Interviewer: How does a minibinder grip a surface where acidic and basic side chains lie among exposed hydrophobic ones? Our target is an HTH hxlR-type domain-containing protein from Bacteroidota.

Target: MKNAKQFRSTCPLARGLDILGDKWTLLILRDIHAFGKTTYKELSQMPEKIATNTLADRLEKLTSIGLLTKTRSTKNKLVFHYHCTEKAEDLVPMIESFSKWSLKYLCEESEHADFEQVMEPVNQH

Starting binder: SDDDEPPSDRAKALVRELVEIAREDRDDNAKLRRRAEAALEEFLAEAEDEAEEIVYLNLPMAVYLYTKAGDADGLIAFLEDALSQ

Predicted complex (target, then binder):
Amino acid sequence: MKNAKQFRSTCPLARGLDILGDKWTLLILRDIHAFGKTTYKELSQMPEKIATNTLADRLEKLTSIGLLTKTRSTKNKLVFHYHCTEKAEDLVPMIESFSKWSLKYLCEESEHADFEQVMEPVNQH
Amino acid sequence: SDDDEPPSDRAKALVRELVEIAREDRDDNAKLRRRAEAALEEFLAEAEDEAEEIVYLNLPMAVYLYTKAGDADGLIAFLEDALSQ
């Protein structure tokens, strides 16, 4: 697998897509940030049904490019805990805007209440 | 919740089996991967509780990543370290 530092161009949008432009990366960040998930098991339970090897590959990628930290549990050495770095947390406003656009144009009105519960915890301080 | 609870006795037995597989086939990564994946599949088919889920989600990832890297010694070290708790 190639290192994430291979970029197609100097365009910032294109570079962001080179890192984030697959079906799973933003969903993993959503689950860690918005749902407080930290483990491979918790992330494997996302409703979009990510394959186990795909999740393993993505977690390794996101760790290697500095979006996640990976620490080994002291209570169960079979378990790793993943957390967003500051670099990943800086993506949250973009993820929120993208989700609001999708809500407006790609979701049925009956689905809006379910999504709004998820969006509220992200920015409350 | 308690996602990082200690492994059950069943999970520990599987980890010991995986160490044995990795030691026996450390020089044949393809055979190592096949045997380790078969052991995981058999274990999961026989058990469904929370301890099984913990084993499934972490051990398949470790087997996959270490055998993808061709690093049988790394897999052995990881699994043995997990048993020392």
């Amino acid at each position: 697998m190639k290192n994430a530092k291979q970029f197609r161009s100097t365009c910032p949008l294109a570079r962001g897509l080179d890192i984030l432009g697959d079906k799973w990366t933003l969903l993993i960040l959503r689950d860690i940030h918005a749902f407080g998930k930290t483990t491979y098991k918790e992330l494997s339970q996302m409703p979009e049904k990510i394959a186990t090897n795909t999740l393993a590959d993505r977690l390794e990628k996101l760790t290697s490019i500095g979006l996640l930290t990976k620490t080994r549990s002291t209570k169960n050495k079979l378990v790793f805990h993943y957390h967003c770095t500051e670099k990943a947390e800086d993506l949250v406003p973009m993820i929120e805007s993208f989700s609001k656009w999708s809500l407006k144009y790609l979701c049925e009105e009956s689905e809006h209440a379910d999504f709004e519960q998820v969006m509220e915890p992200v920015n409350q301080h | 919740s308690d996602d990082d609870e200690p492994p059950s006795d069943r999970a520990k037995a599987l980890v010991r089996e995986l160490v044995e597989i990795a030691r026996e086939d450390r020089d044949d990564n393809a055979k190592l991967r096949r045997r380790a994946e078969a052991a995981l599949e058999e274990f999961l088919a026989e058990a469904e509780d929370e301890a099984e889920e913990i084993v499934y989600l972490n051990l398949p990832m470790a087997v996959y990543l270490y055998t993808k890297a061709g690093d049988a010694d790394g897999l052995i070290a990881f699994l043995e370290d997990a048993l020392s708790q």

Designer: It has to cover nonpolar surface while giving partners to polar groups that lose their water. Nothing here is measured in a lab; structures and effects alike are computed.

Interviewer: Evaluate Tyr64 to Leu, in binder helix 3: better, worse or equivalent?

Designer: A far worse binder, by prediction. Tyr64 lies against target Asn53, Ala56 and Asp57, hydrogen-bonding to the aspartate. The variant has no reliable placement, plausibly because leucine lacks both the ring and the hydroxyl.

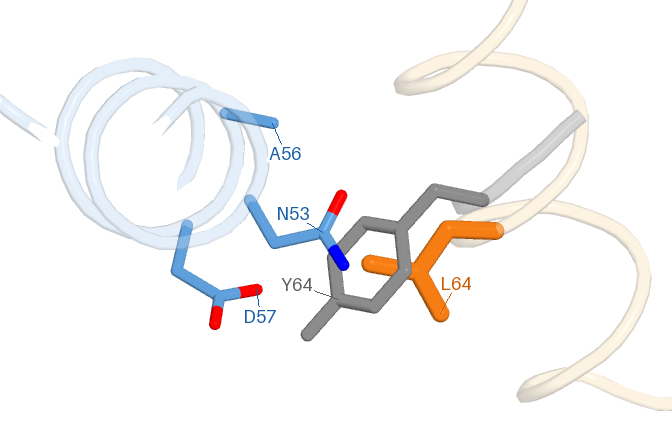
Tyr64 to Leu overlaid on the earlier pose, with the old side chain gray, the new orange, and target Asn53, Ala56 and Asp57 blue. The close-ups each come from a single predicted structure, whose polar contacts are dashed; the text follows the consensus of the predictions, so the two can differ.

Interviewer: Is complex formation favoured or disfavoured by Leu59 to Thr, in the same helix?

Designer: Neither, in the model. Threonine only grazes target Leu78, which leucine rests against, but binder Val55 now meets Leu78 and may compensate. The baseline, our best design so far, stays.

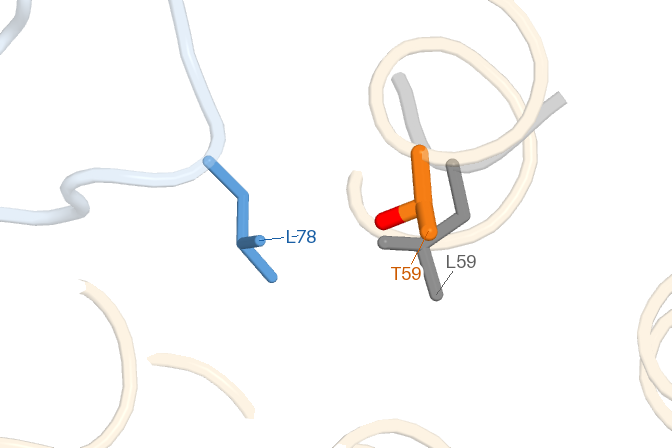
Leu59 to Thr, beside target Leu78.

Interviewer: Sort Leu65 to Phe plus Ala82 to Ser: stronger, weaker or no change?

Designer: Weaker predicted binding. Leu65 touches target Ala56 and Glu60, while Ala82, in helix 4, touches target Lys77 and Leu78. The variant's position is uncertain, and this trial cannot apportion the blame.

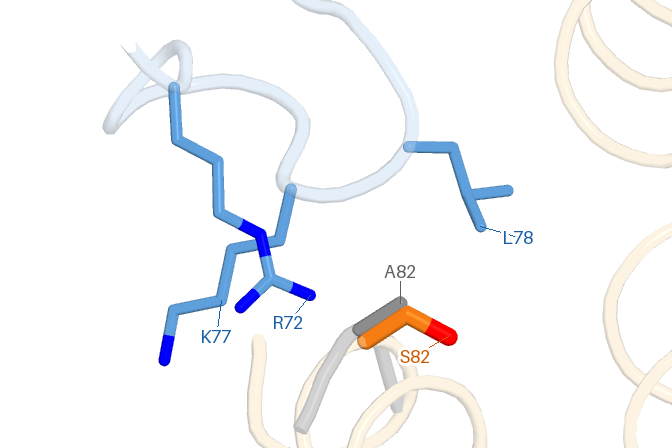
Ala82 to Ser, with target Arg72, Lys77 and Leu78.

Interviewer: With Glu5 to Gln and Met61 to Tyr, would the complex be more or less stable?

Designer: Less stable, as modelled. The backbone of Glu5, in the binder's N-terminal loop, hydrogen-bonds to target Asn76, and Met61 meets target Tyr40 and Ala56. No dependable arrangement emerges, and either substitution could be responsible.

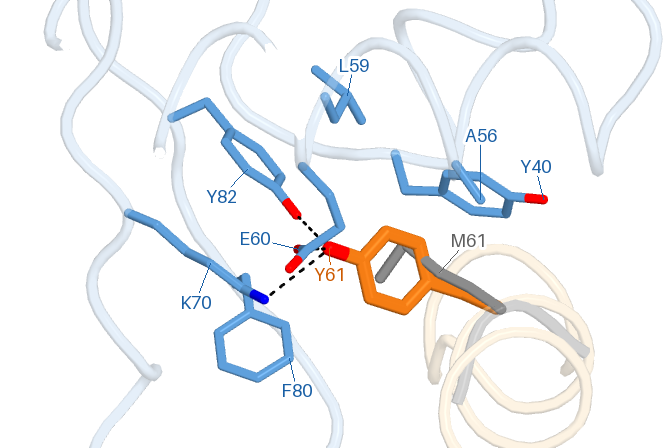
Met61 to Tyr, among target residues including Tyr40, Ala56 and Phe80.

Interviewer: How do you rate Glu53 to Arg, in helix 3?

Designer: About equivalent in predicted binding. The glutamate has no consistent partner, and arginine puts positive charge near target Lys41. Water may screen that repulsion.

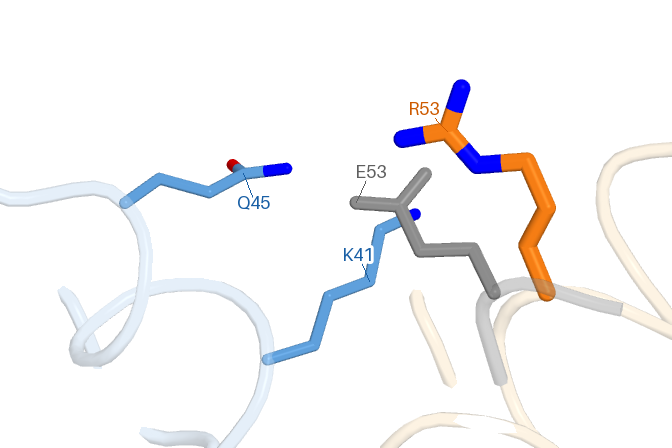
Glu53 to Arg, near target Lys41 and Gln45.

Interviewer: Does Leu65 to Arg favour the complex?

Designer: It is predicted to disfavour it heavily, leaving no trustworthy pose. Although target Asp57 and Glu60 offer negative charge nearby, a long, charged side chain probably cannot reproduce leucine's fit against Ala56.

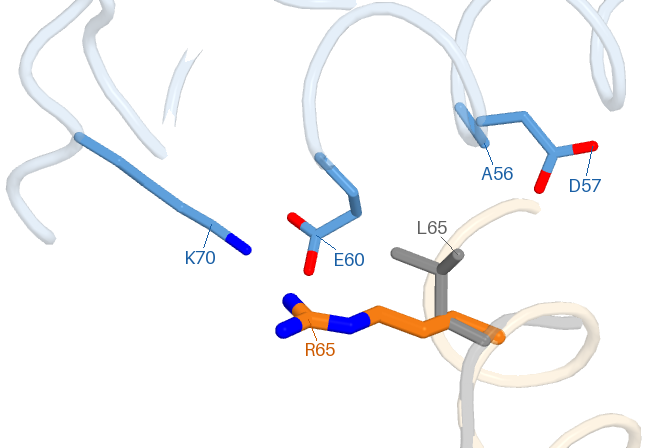
Leu65 to Arg overlaid on the earlier pose, with target Ala56, Asp57 and Glu60.

Interviewer: Stronger, weaker or unchanged with Ala82 to Leu?

Designer: Weaker, the prediction says. Alanine's methyl sits against target Lys77 and Leu78, so leucine may be too bulky, though the variant's placement is too doubtful to show a clash.

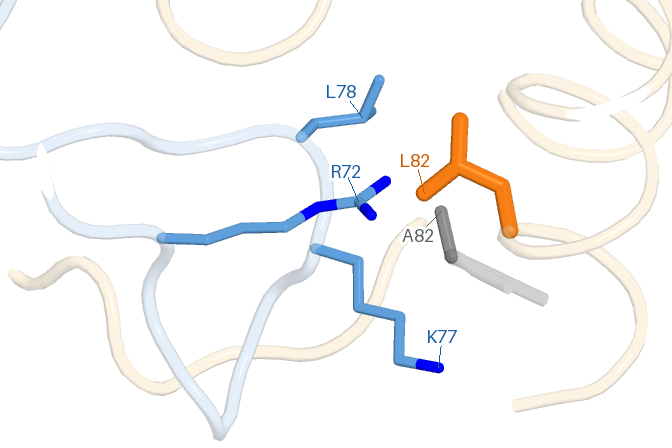
Ala82 to Leu, with target Arg72, Lys77 and Leu78.

Interviewer: Would Tyr64 to Arg make the complex more or less stable?

Designer: Far less stable, as computed. Arginine could in principle pair with target Asp57, yet no clear pose results. Charge apparently cannot replace the ring lying across Asn53 and Ala56.

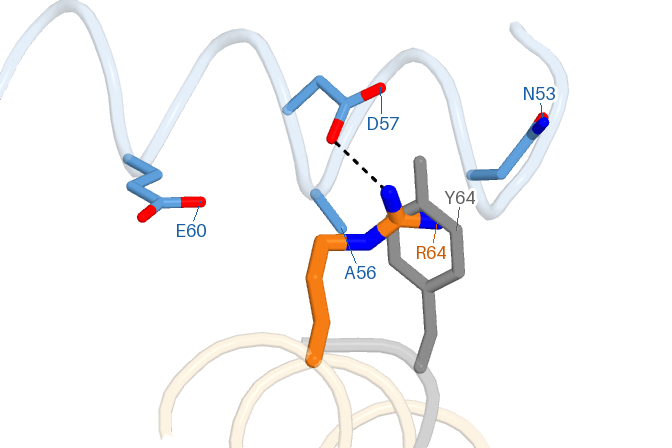
Tyr64 to Arg, with target Asn53, Ala56, Asp57 and Glu60.

Interviewer: Evaluate Asp3 to Glu together with Pro7 to Leu, both in the N-terminal loop.

Designer: A better predicted binder, and the new baseline. Asp3 has no regular partner, whereas the longer Glu3 hydrogen-bonds to target Thr39, touches Lys41 and makes a backbone hydrogen bond with Asn76. Binder position 7 trades target Asn76 for Leu78, a natural hydrophobic match for leucine. Either substitution may supply the gain, which comes despite binder Asn58 losing its hydrogen bond to the Leu78 backbone.

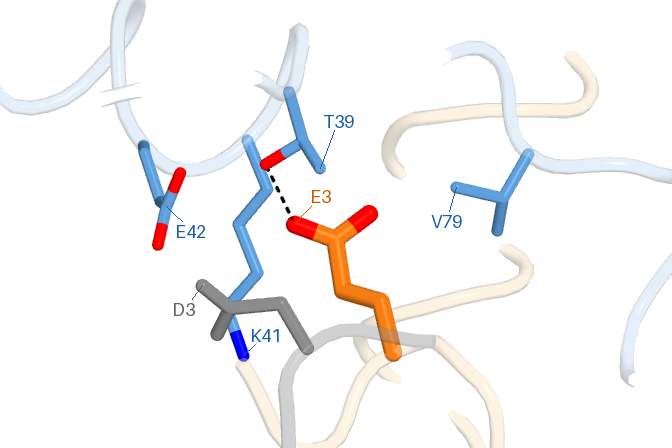
Asp3 to Glu, with target Thr39, Lys41, Glu42 and Val79.

Interviewer: On that baseline, is association favoured by Tyr64 to Asn?

Designer: Strongly disfavoured in the model, with no settled placement. Asparagine can donate hydrogen bonds, but is probably too short to reach target Asp57 while covering Ala56.

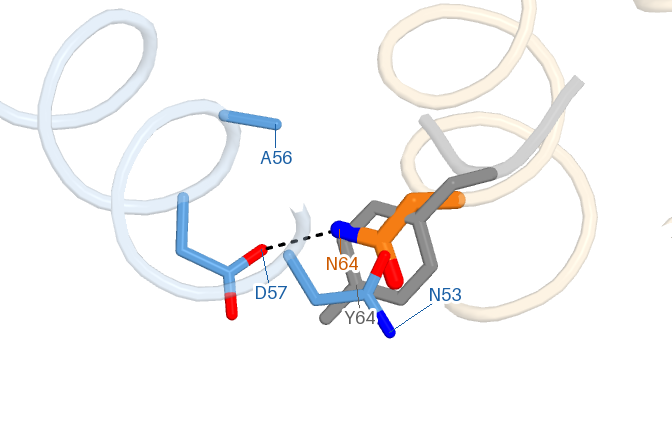
Tyr64 to Asn, with target Asn53, Ala56 and Asp57.

Interviewer: Where does Tyr64 to Pro fall: stronger, weaker or no change?

Designer: Much weaker predicted binding, without a credible pose. Proline gives up the ring and the bond to target Asp57, and, lacking a backbone amide hydrogen, may also distort helix 3.

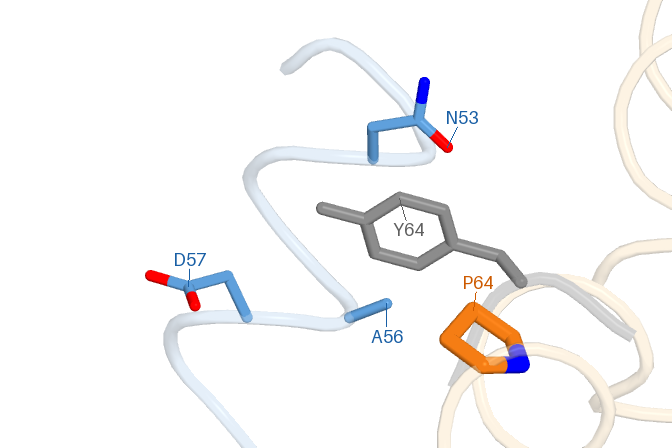
Tyr64 to Pro, with target Asn53, Ala56 and Asp57.

Interviewer: What happens to the complex's stability with Leu65 to Phe alone?

Designer: It is predicted to fall. Phenylalanine keeps the contact with target Glu60 but loses Ala56. Taken with arginine's result, that suggests leucine's compact, branched shape matters.

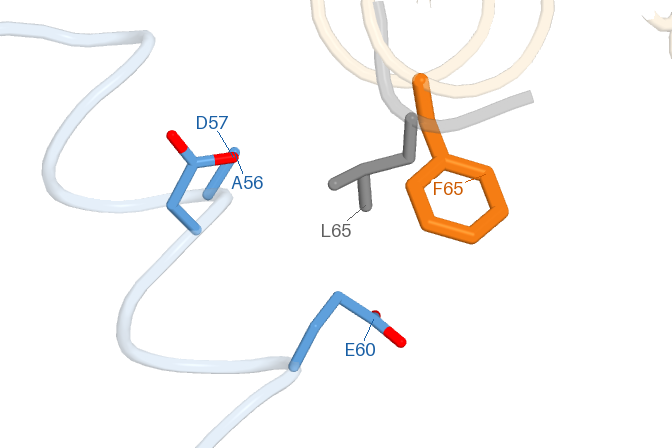
Leu65 to Phe, with target Ala56, Asp57 and Glu60.

Interviewer: Is Met61 to Val better, worse or equivalent?

Designer: Better by prediction, so it joins the baseline. Valine keeps target Tyr40 and gives up Ala56, while binder Glu50 gains contact with target Lys41. A smaller side chain may let helix 3 settle better, though the contacts don't establish that.

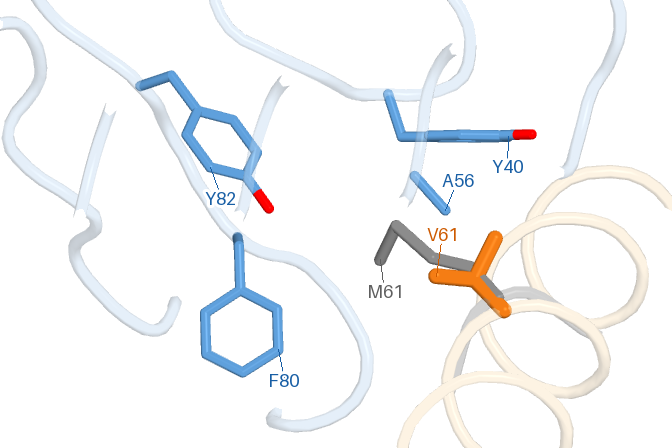
Met61 to Val, with target Tyr40, Ala56, Phe80 and Tyr82.

Interviewer: Is complex formation favoured or disfavoured by Pro60 to Gln?

Designer: Greatly favoured, as modelled, and it is carried forward. Proline makes no lasting target contact, whereas glutamine's amide hydrogen-bonds to target Asn53. Removing a proline may also steady helix 3, and this trial cannot separate the two effects.

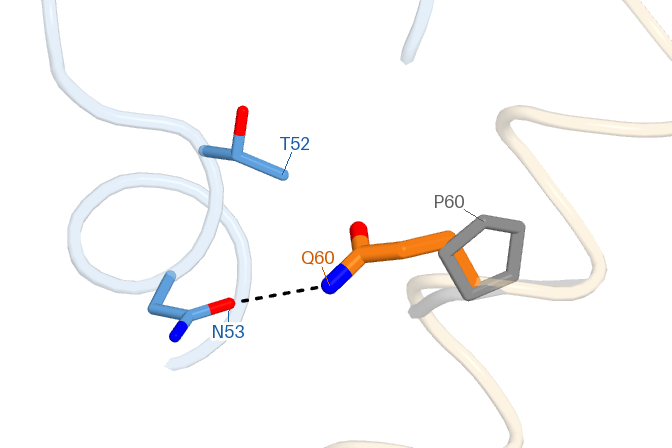
Pro60 to Gln, with target Thr52 and Asn53.

Interviewer: How would you sort Glu5 to Pro with Lys68 to Met?

Designer: As a weaker predicted binder. Methionine, being neutral, loses the salt bridge from helix 3 to target Asp57. Pro5 keeps the backbone bond to target Asn76, but binder Glu3 loses its bonds to Thr39 and Asn76. Either loss might outweigh the packing that binder Asp4 gains.

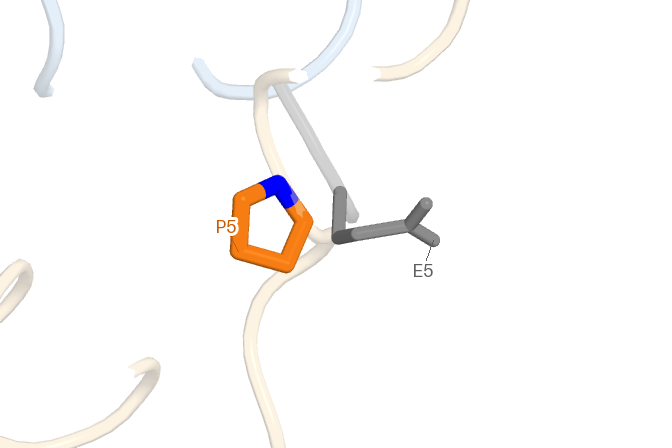
Glu5 to Pro, with no target residue near enough to draw.

Interviewer: If Ser84 to Glu went into helix 4, would the complex be more or less stable?

Designer: About equally stable in the model, so serine stays. Its hydrogen bond to target Lys77 gives way to a glancing contact, and the opposite charges bring no evident benefit.

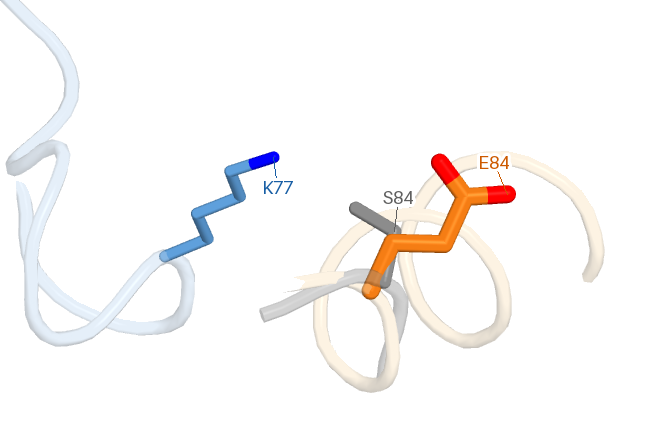
Ser84 to Glu, beside target Lys77.

Interviewer: Which design comes out best overall?

Designer: The one carrying Asp3 to Glu, Pro7 to Leu, Pro60 to Gln and Met61 to Val. It is predicted to bind far better than the starting design, with a confidently modelled interface.

Final binder: SDEDEPLSDRAKALVRELVEIAREDRDDNAKLRRRAEAALEEFLAEAEDEAEEIVYLNLQVAVYLYTKAGDADGLIAFLEDALSQ

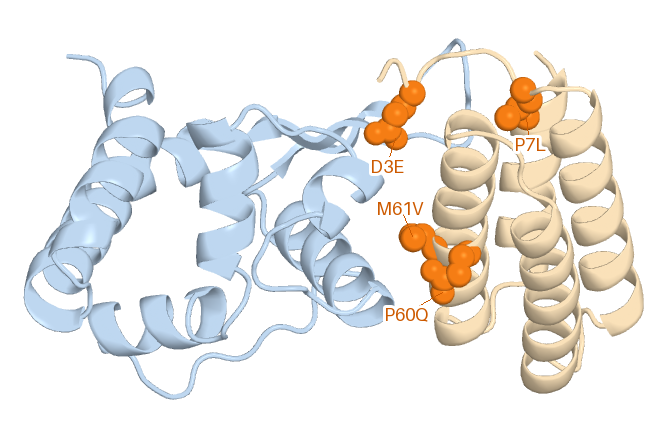
The final complex, target pale blue and binder pale orange, with side chains that differ from the start as orange spheres.

Interviewer: So what does this target want from a binder?

Designer: Along binder helix 3, the predictions favour Gln60's amide for target Asn53, compact Val61 against Tyr40, Tyr64's ring and hydroxyl at Ala56 and Asp57, and aliphatic Leu65 against Ala56 and Glu60. Binder Lys68 offers Asp57 a positive charge, though its contribution is never isolated.

In helix 4, Phe78 and small Ala82 cover target Leu78, while Asp81 pairs with target Arg72 and Lys77; the roles of Phe78 and Asp81 rest on modelled contacts alone. In the binder's loop, Glu3 and Leu7 are favoured together, reaching target Thr39 and Leu78.

The predictions argue against replacing Tyr64, enlarging Leu65, putting leucine at position 82 or keeping proline at 60. Binder positions 53, 59 and 84 tolerate the substitutions tried, without a clear gain.